The binder covered an exposed β-strand near the N-terminus of its target, a RelE/ParE family toxin from a type II toxin-antitoxin system of Alphaproteobacteria, along with a neighboring loop and the flanking helices. All structures and outcomes described here were computed, and none was checked by experiment.

Target sequence: MDAPGHTVAETPAFIADCKDEGVSDVERAAIVNAVAANPKVGDLVQGSGGVFKRRFAGRGKGKSGGWRVMIAYVGEDRPAYLLALLGKGTRANFDADEIKAMRELTSELKKAKRAAKD

Starting minibinder, 72 residues: MSLEEFIEAAEALHAFSRKNRGKSVEEVREEIKKYDFPPILKDVEVEELIAKKGVFFLFIDEDGTLRIRAPN

Predicted starting complex, target first:
């Protein structure tokens, strides 16, 4: 059975970013569905411990009109988390503090291994 | 809702869904009562989604309410 894909959790920050960037409900749904189909598509952010940067083309735009979505994927049996949506890459790289924050987040997600109780 | 609270809810609901995958809607409805999930997660539609699909998308609605929806 080709299941509906991976469980995806859209963080409040991702949703706020979508509003700030003018992402329509249809475009947002397409992004979420694509991540659910394969949450590991994209470039692993080196040092992040599990954050992927995935580019999505914007409506009617070439590469310059697209978005980048940051996805935390820390296990096959865990939700994939949409952390942020960034407008076209006015900034291609994350600084050391941003990478450290990603690493801290993925570390906490890994520690939060579910005992399935409570 | 803070990010920490969102993650906690998402992890708990995901674990619940995996544990209860394949049960009937009535069984899921009874099981979910044993947990202190946000009220929206005890809705009949949510219970049907868990019973039939086992995976879902979680998000915070514009009014700050935790919601789920079916994959496309």

The binder's first strand paired with the target's strand at Val8 and Glu10, while its first helix lay across target Tyr81 and the loop from Asp77 to Pro79. Each mutant was built on, and compared with, the best design so far, called the working design.

## Proline at position 7

In the binder's first helix, Ile7, which rested against target Tyr81 and Leu109, was changed to Pro. Predicted affinity decreased sharply, and no reliable binding arrangement emerged. Proline lacks the amide hydrogen needed for helical hydrogen bonding and probably distorted this helix.

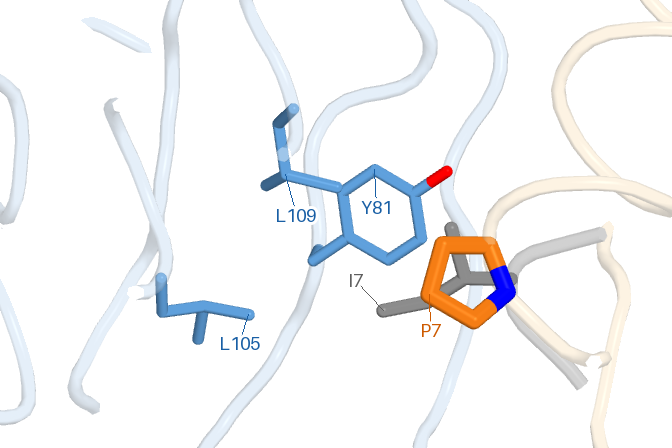
Ile7 to Pro near target Tyr81, Leu105 and Leu109, with the old side chain gray, the new one orange and target residues blue. Only one of the repeated predictions is pictured each time, with dashes for its possible hydrogen bonds; only those that persist from model to model count as bonds in the text.

## Positions 7 and 59

This mutant combined Ile7 to Phe with Phe59 to Leu, at a strand position touching target Glu10 and Ile15. The pair was predicted to be tolerated but was not adopted. Phe7 kept Tyr81 and exchanged Leu109 for Leu105, while Leu59 touched only Glu10. Both sites seemed to accept another hydrophobic shape.

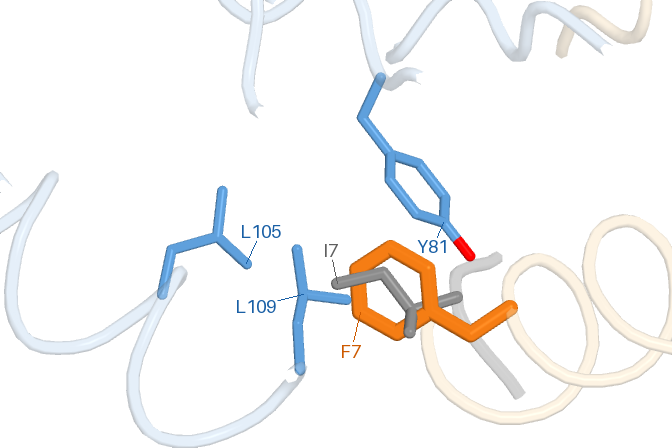
Ile7 to Phe beside target Tyr81, Leu105 and Leu109.

## Positions 14, 55, 58 and 69

The swaps were His14 to Arg, Val55 to Tyr, Leu58 to Glu and Arg69 to Leu. On the target, His14 had contacted the Asp77 loop, Val55 touched Pro4, Leu58 paired with the strand, and Arg69 formed a salt bridge with Glu10.

The calculation showed no clear preference, and the working design stayed. The binder shifted: Arg14 added target Thr7 and Leu69 found Val32 and Asn33, but Tyr55 had no stable partner and Glu58 lost the strand pairing, lying near the like-charged Glu10. Gains and losses may have cancelled.

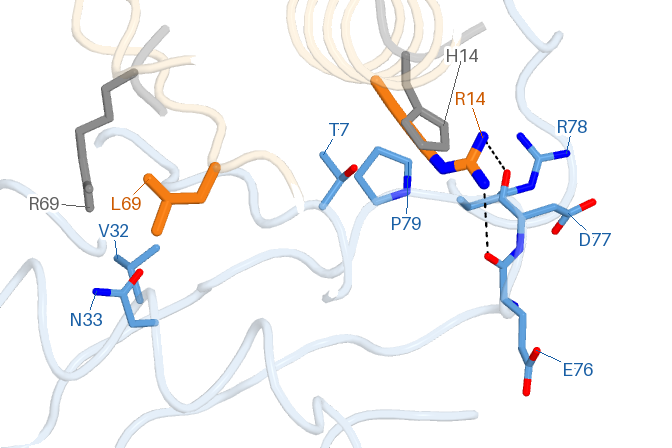
His14 to Arg and Arg69 to Leu, with target Thr7, Val32, Asn33 and Glu76 through Pro79.

## Positions 3, 10, 12 and 19

The first helix received Leu3 to Lys, Ala10 to Phe, Ala12 to Ile and Lys19 to Ser. Leu3 had touched target Thr11 and Ala10 target Tyr81; Ala12 had no lasting contact, and Lys19 grazed the target's tail. The calculation strongly disfavored the set and gave no dependable placement. Crowding of Tyr81 by Phe10 was one plausible cause, although it was not isolated.

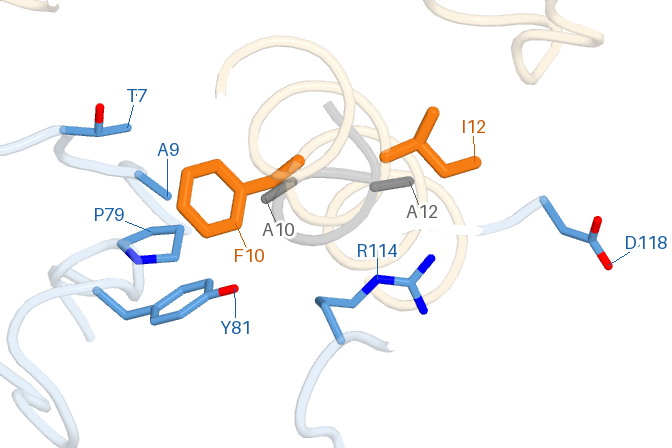
Ala10 to Phe and Ala12 to Ile, overlaid on the earlier pose, with target residues including Ala9, Pro79 and Tyr81.

## Positions 11, 15, 57 and 60

Glu11 to Gly and Ala15 to Ser accompanied Phe57 to His and Ile60 to Val. Glu11 had formed a salt bridge with target Arg78 and a hydrogen bond with Tyr81, while Ala15 had no regular partner. Phe57 had lain against target Val8, Val32, Asn33 and Ala36, and Ile60 against Pro12.

Predicted affinity hardly moved, so the swaps were dropped. Gly11 bonded to Tyr81 through its backbone, His57 retained only Val32, and Val60 kept Pro12. A new salt bridge from binder Arg18 to target Asp77 may have offset the losses.

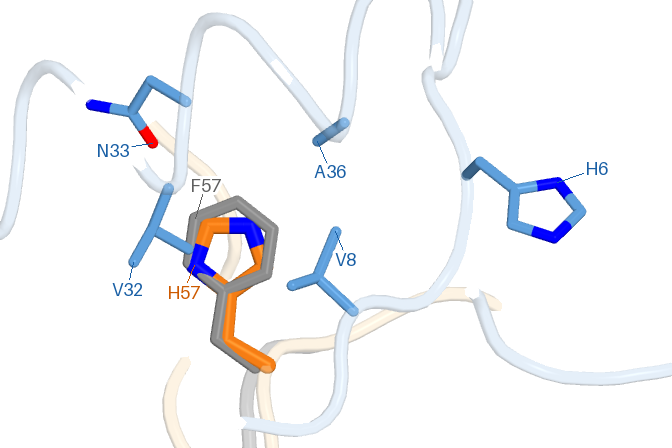
Phe57 to His among target His6, Val8, Val32, Asn33 and Ala36.

## Positions 7, 12, 57 and 58

Next came Ile7 to Val, Ala12 to Val, Phe57 to Tyr and Leu58 to Tyr. These altered the contact with target Tyr81 and Leu109, a helix position without a partner, and the strand residues facing target Val32 and Ala9. The combination was expected to hurt, and its docking was uncertain. Valine suits helices poorly and the tyrosines may have crowded the strand, but these effects could not be separated.

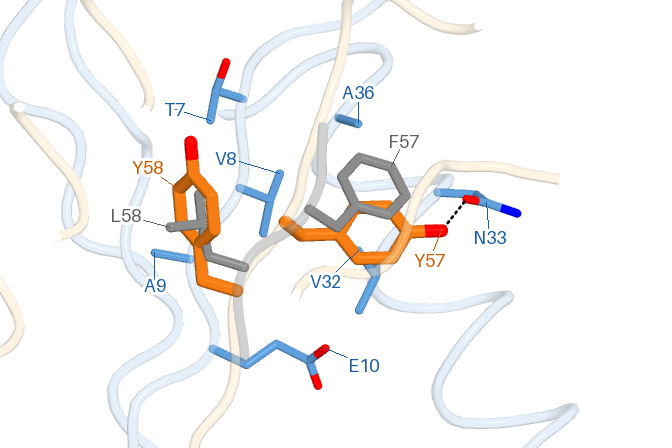
Phe57 to Tyr and Leu58 to Tyr, with target Thr7 through Glu10, Val32, Asn33 and Ala36.

## Tyrosine at position 3

Binder Leu3, next to target Thr11, was changed to Tyr. The swap was predicted to be neutral and was not kept. The ring lay against target Leu105 instead, suggesting that this end of the helix could trade one contact for another.

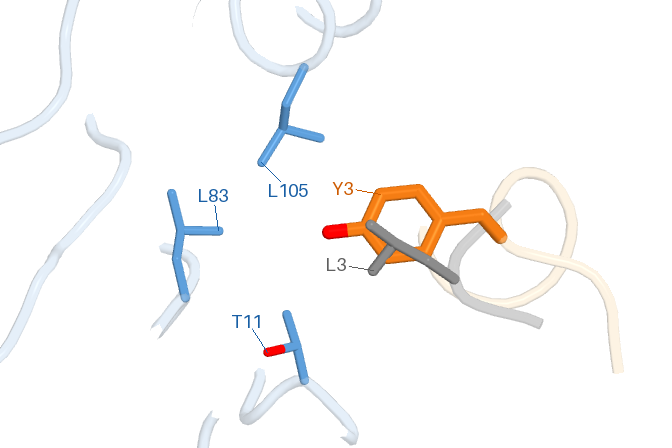
Leu3 to Tyr with target Thr11, Leu83 and Leu105.

## Positions 55, 56, 57 and 59

Val55 to Gly, Phe56 to Arg, Phe57 to Leu and Phe59 to Val altered the binder's first strand and the loop before it. The original residues had covered target Pro4, Thr7, the Val32 patch and Ile15, respectively. Predicted affinity decreased, and the model could not place the binder with confidence. Removing so much aromatic surface probably weakened the packing around the paired strands.

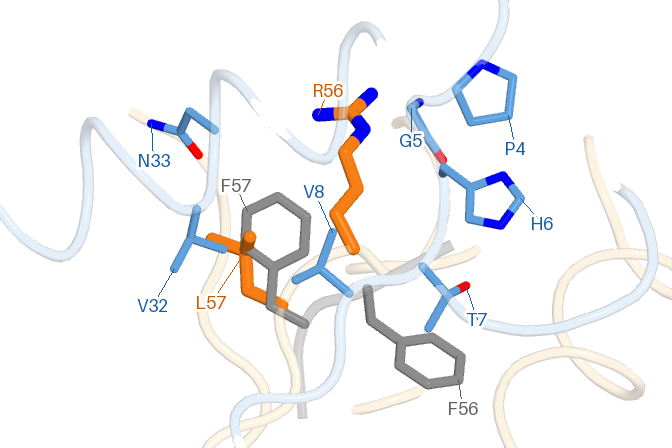
Phe56 to Arg and Phe57 to Leu near target Pro4 through Val8, Val32 and Asn33.

## Aspartate at position 14

The single swap His14 to Asp replaced a helix residue that had bonded to the backbone of target Asp77 and touched Arg78 and Pro79. The calculation favored it, and this mutant became the working design.

Asp14 hydrogen-bonded to target Thr7 and stayed against Pro79. Binder Arg18 now bonded to the backbone of target Glu76 and Asp77, and the Phe56 backbone to target Thr7, although Phe6 lost target Tyr81. The short carboxylate apparently suited the threonine and may have left room for Arg18 to reach the loop.

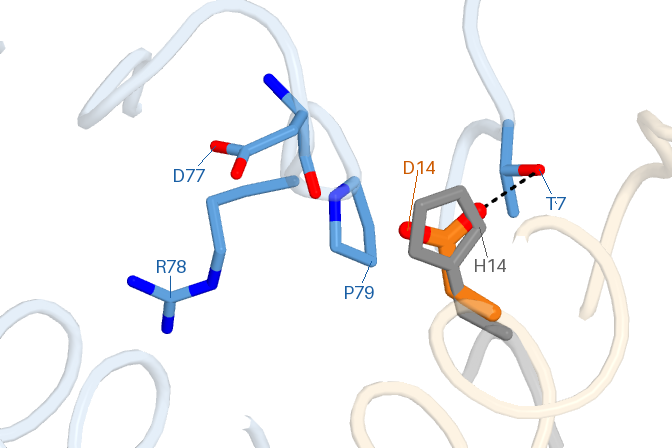
His14 to Asp with target Thr7, Asp77, Arg78 and Pro79.

## Positions 55, 57, 62 and 71

This mutant carried Val55 to Ile, Phe57 to Tyr, Glu62 to Gln and Pro71 to Phe. On the target, Val55 had touched Gly5 and His6, Phe57 filled the Val32 patch, Glu62 formed a salt bridge with Lys19, and Pro71 brushed Asn33.

Together they were predicted to be damaging. Phe71 reached Val32, but Tyr57 lost Asn33 and Ala36 while gaining Glu10, Ile55 only skimmed His6, and neutral Gln62 let go of Lys19. Both the lost charge pair and a hydroxyl in a largely nonpolar patch may have contributed.

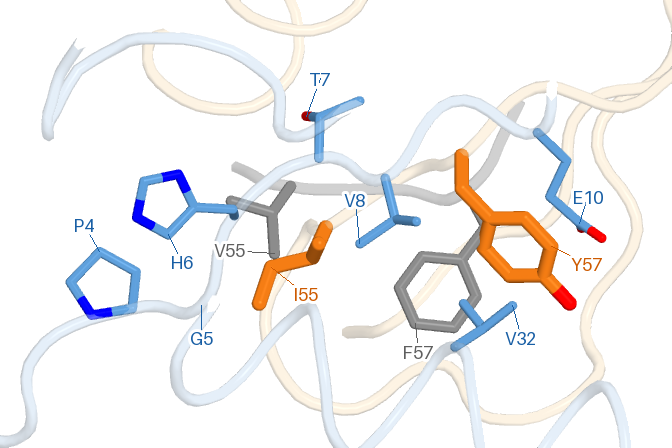
Val55 to Ile and Phe57 to Tyr beside target Pro4 through Val8, Glu10 and Val32.

## Positions 36, 50, 53 and 69

Asp36 to Glu, Ile50 to Val and Lys53 to Arg, all at positions without stable target contacts, were joined by Arg69 to Tyr. On the second strand, Arg69 had paired with target Glu10 but also lay near the positive Arg28.

Predicted affinity increased, and all four swaps entered the working design. Tyr69 hydrogen-bonded to Glu10, Arg53 grazed target Pro4, and Arg18 gained a salt bridge with target Asp77. Tyrosine plausibly satisfied Glu10 without repelling Arg28, though its own share remained unknown.

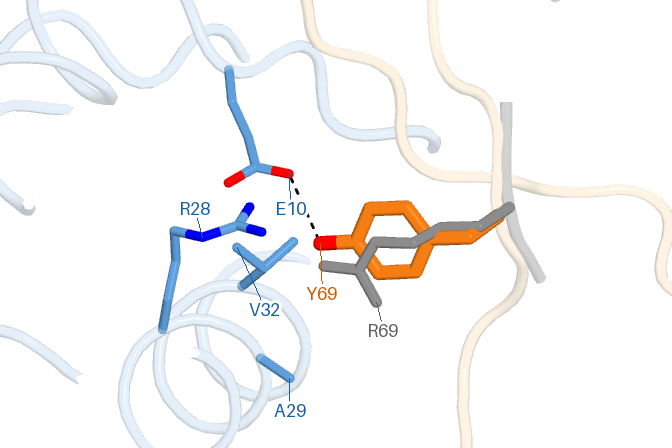
Arg69 to Tyr among target Glu10, Arg28, Ala29 and Val32.

## Positions 32 and 51

Ile32 to Ala and Ala51 to Leu lay in the binder's second and third helices, where neither residue had a regular target partner. The pair was disfavored by the calculation. Both positions stayed off the interface, and small contact changes elsewhere did not explain the result.

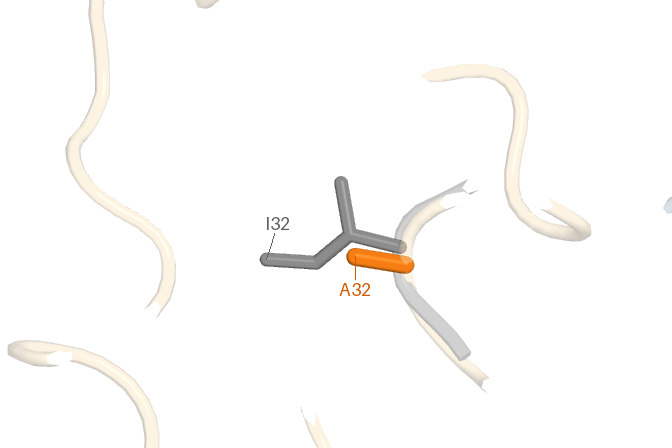
Ile32 to Ala, with the earlier binder overlaid on the new pose and no target residue close enough to draw.

## Positions 6, 59, 62 and 72

The swaps were Phe6 to Lys, Phe59 to Met, Glu62 to Tyr and Asn72 to Asp. Phe6 had covered target Ala9 through Thr11, Phe59 touched Glu10 and Ile15, Glu62 paired with Lys19, and Asn72 contacted Asn33. This set was expected to hurt severely, and no trustworthy complex was obtained. Burying a lysine against the target's strand could have been costly, as could losing the salt bridge.

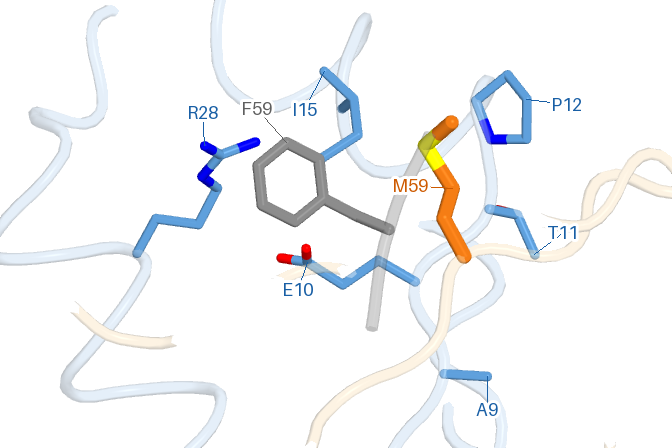
Phe59 to Met near target Ala9 through Pro12, Ile15 and Arg28.

## Alanine at position 32

Ile32 to Ala, away from the target, was now made alone. Predicted affinity again decreased, with the same contact changes as when Leu51 was present. This swap was therefore sufficient for a loss, perhaps because isoleucine supported the binder's own fold.

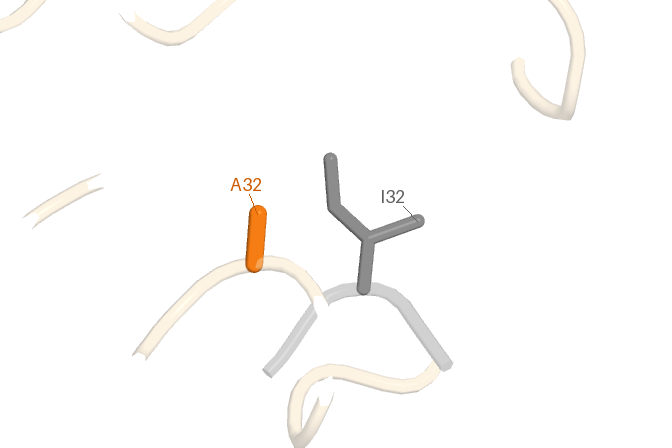
Ile32 to Ala, with no target residue near enough to be shown.

## Aspartate at position 62

Glu62 to Asp shortened the binder loop residue paired with target Lys19. It was predicted to be tolerated, without benefit, and Glu was retained. The salt bridge survived, suggesting that either acidic side chain could reach the lysine.

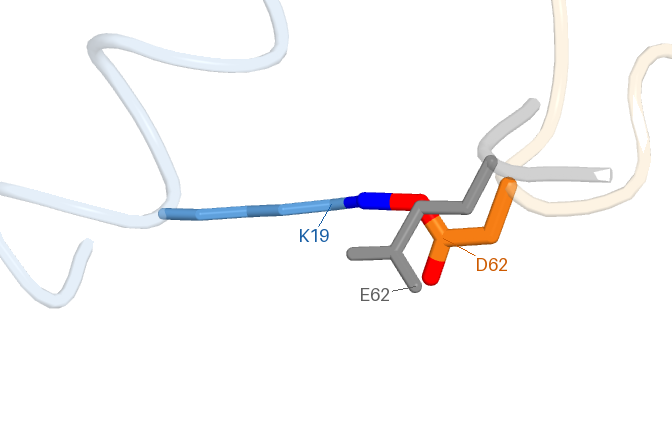
Glu62 to Asp opposite target Lys19.

## Positions 56 and 72

Phe56 to Arg was combined with Asn72 to Arg. Phe56 had rested on target Thr7 and shared backbone bonds with Val8, while Asn72 had bonded to target Asn33. A large decrease in affinity was predicted. The binder moved, and neither arginine held a target contact. Disrupted strand pairing was a likely cause, consistent with the earlier Arg56 mutant, although that swap was never made alone.

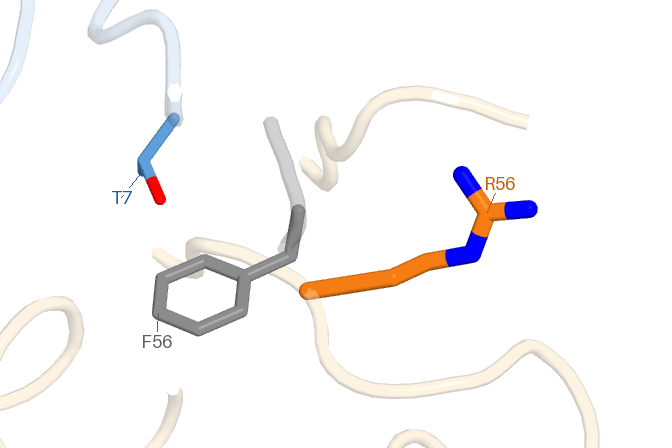
Phe56 to Arg beside target Thr7.

## Positions 6 and 14

Phe6 to Lys and Asp14 to Ser replaced the ring over target Ala9 through Thr11 and the carboxylate bonded to target Thr7. The pair was predicted to be highly damaging and left the binder's position unresolved. Both Lys6 mutants thus fared very poorly, casting suspicion on the lysine without clearing Ser14.

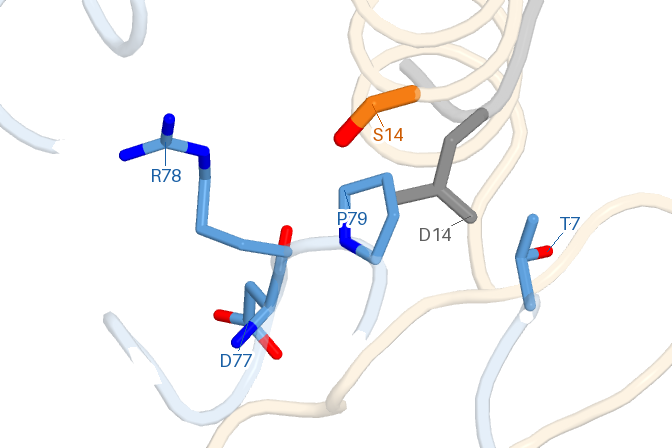
Asp14 to Ser, overlaid on the earlier pose, with target Thr7 and Asp77 through Pro79.

## Positions 47 and 51

Glu47 to Asp, in a binder loop, was paired with Ala51 to Leu in the third helix. Neither original residue had a stable target contact. The calculation strongly favored this mutant, which became the working design.

Both new residues remained off the interface. Binder Ala10 gained target Pro79, and Asp14 reached target Arg78 and the Thr7 backbone, but these changes had also appeared in the disfavored Ala32 mutants and so did not explain the gain. Better internal packing was possible, though neither swap could be credited alone.

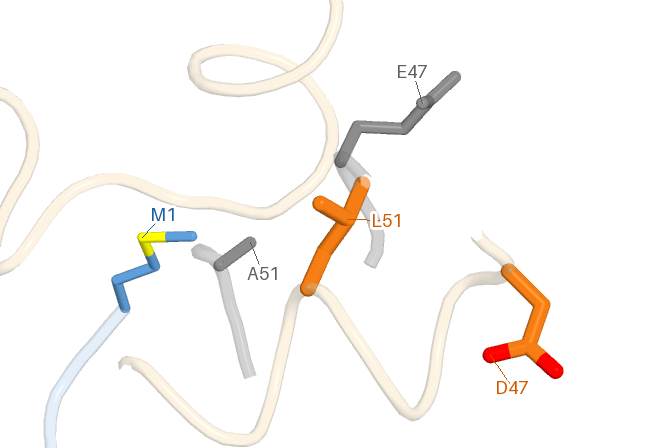
Glu47 to Asp and Ala51 to Leu, with the earlier binder overlaid on the new pose and target Met1 drawn.

## The resulting design and the target's preferences

That mutant was the best overall, with a confidently modelled interface and a predicted affinity far above the start. It carried His14 to Asp, Asp36 to Glu, Glu47 to Asp, Ile50 to Val, Ala51 to Leu, Lys53 to Arg and Arg69 to Tyr.

Final sequence: MSLEEFIEAAEALDAFSRKNRGKSVEEVREEIKKYEFPPILKDVEVDELVLKRGVFFLFIDEDGTLRIYAPN

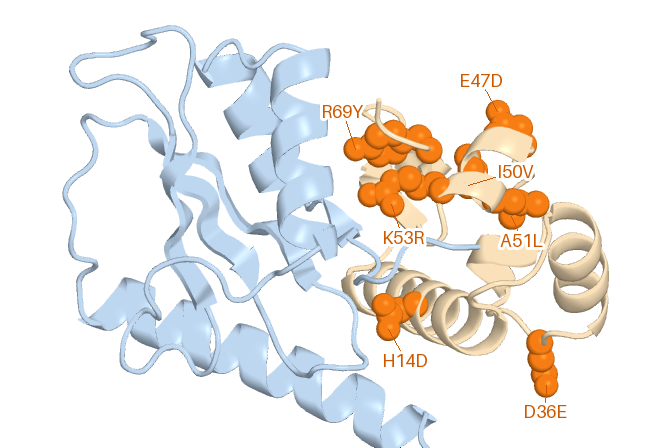
The final complex, with the target pale blue, the binder pale orange and side chains differing from the start as orange spheres.

The predictions favored a binder strand paired with target Val8 and Glu10 through Phe56 and Leu58, with Phe57 on the Val32 patch and a hydrophobic residue at position 59. In the first helix they favored Phe6 over the target's strand, and a large hydrophobic residue at position 7 and small Ala10 against target Tyr81. The preferred polar contacts were Asp14 with target Thr7, Arg18 with target Asp77, either acid at position 62 with target Lys19, and uncharged Tyr69 with target Glu10. Behind the interface, they favored retaining Ile32 and adding Asp47 and Leu51 together.

The clearest swaps to avoid were proline at binder position 7 and alanine at position 32. Lys6, Arg56 and Tyr57 were also suspect, although each appeared only in combinations that the calculation disfavored.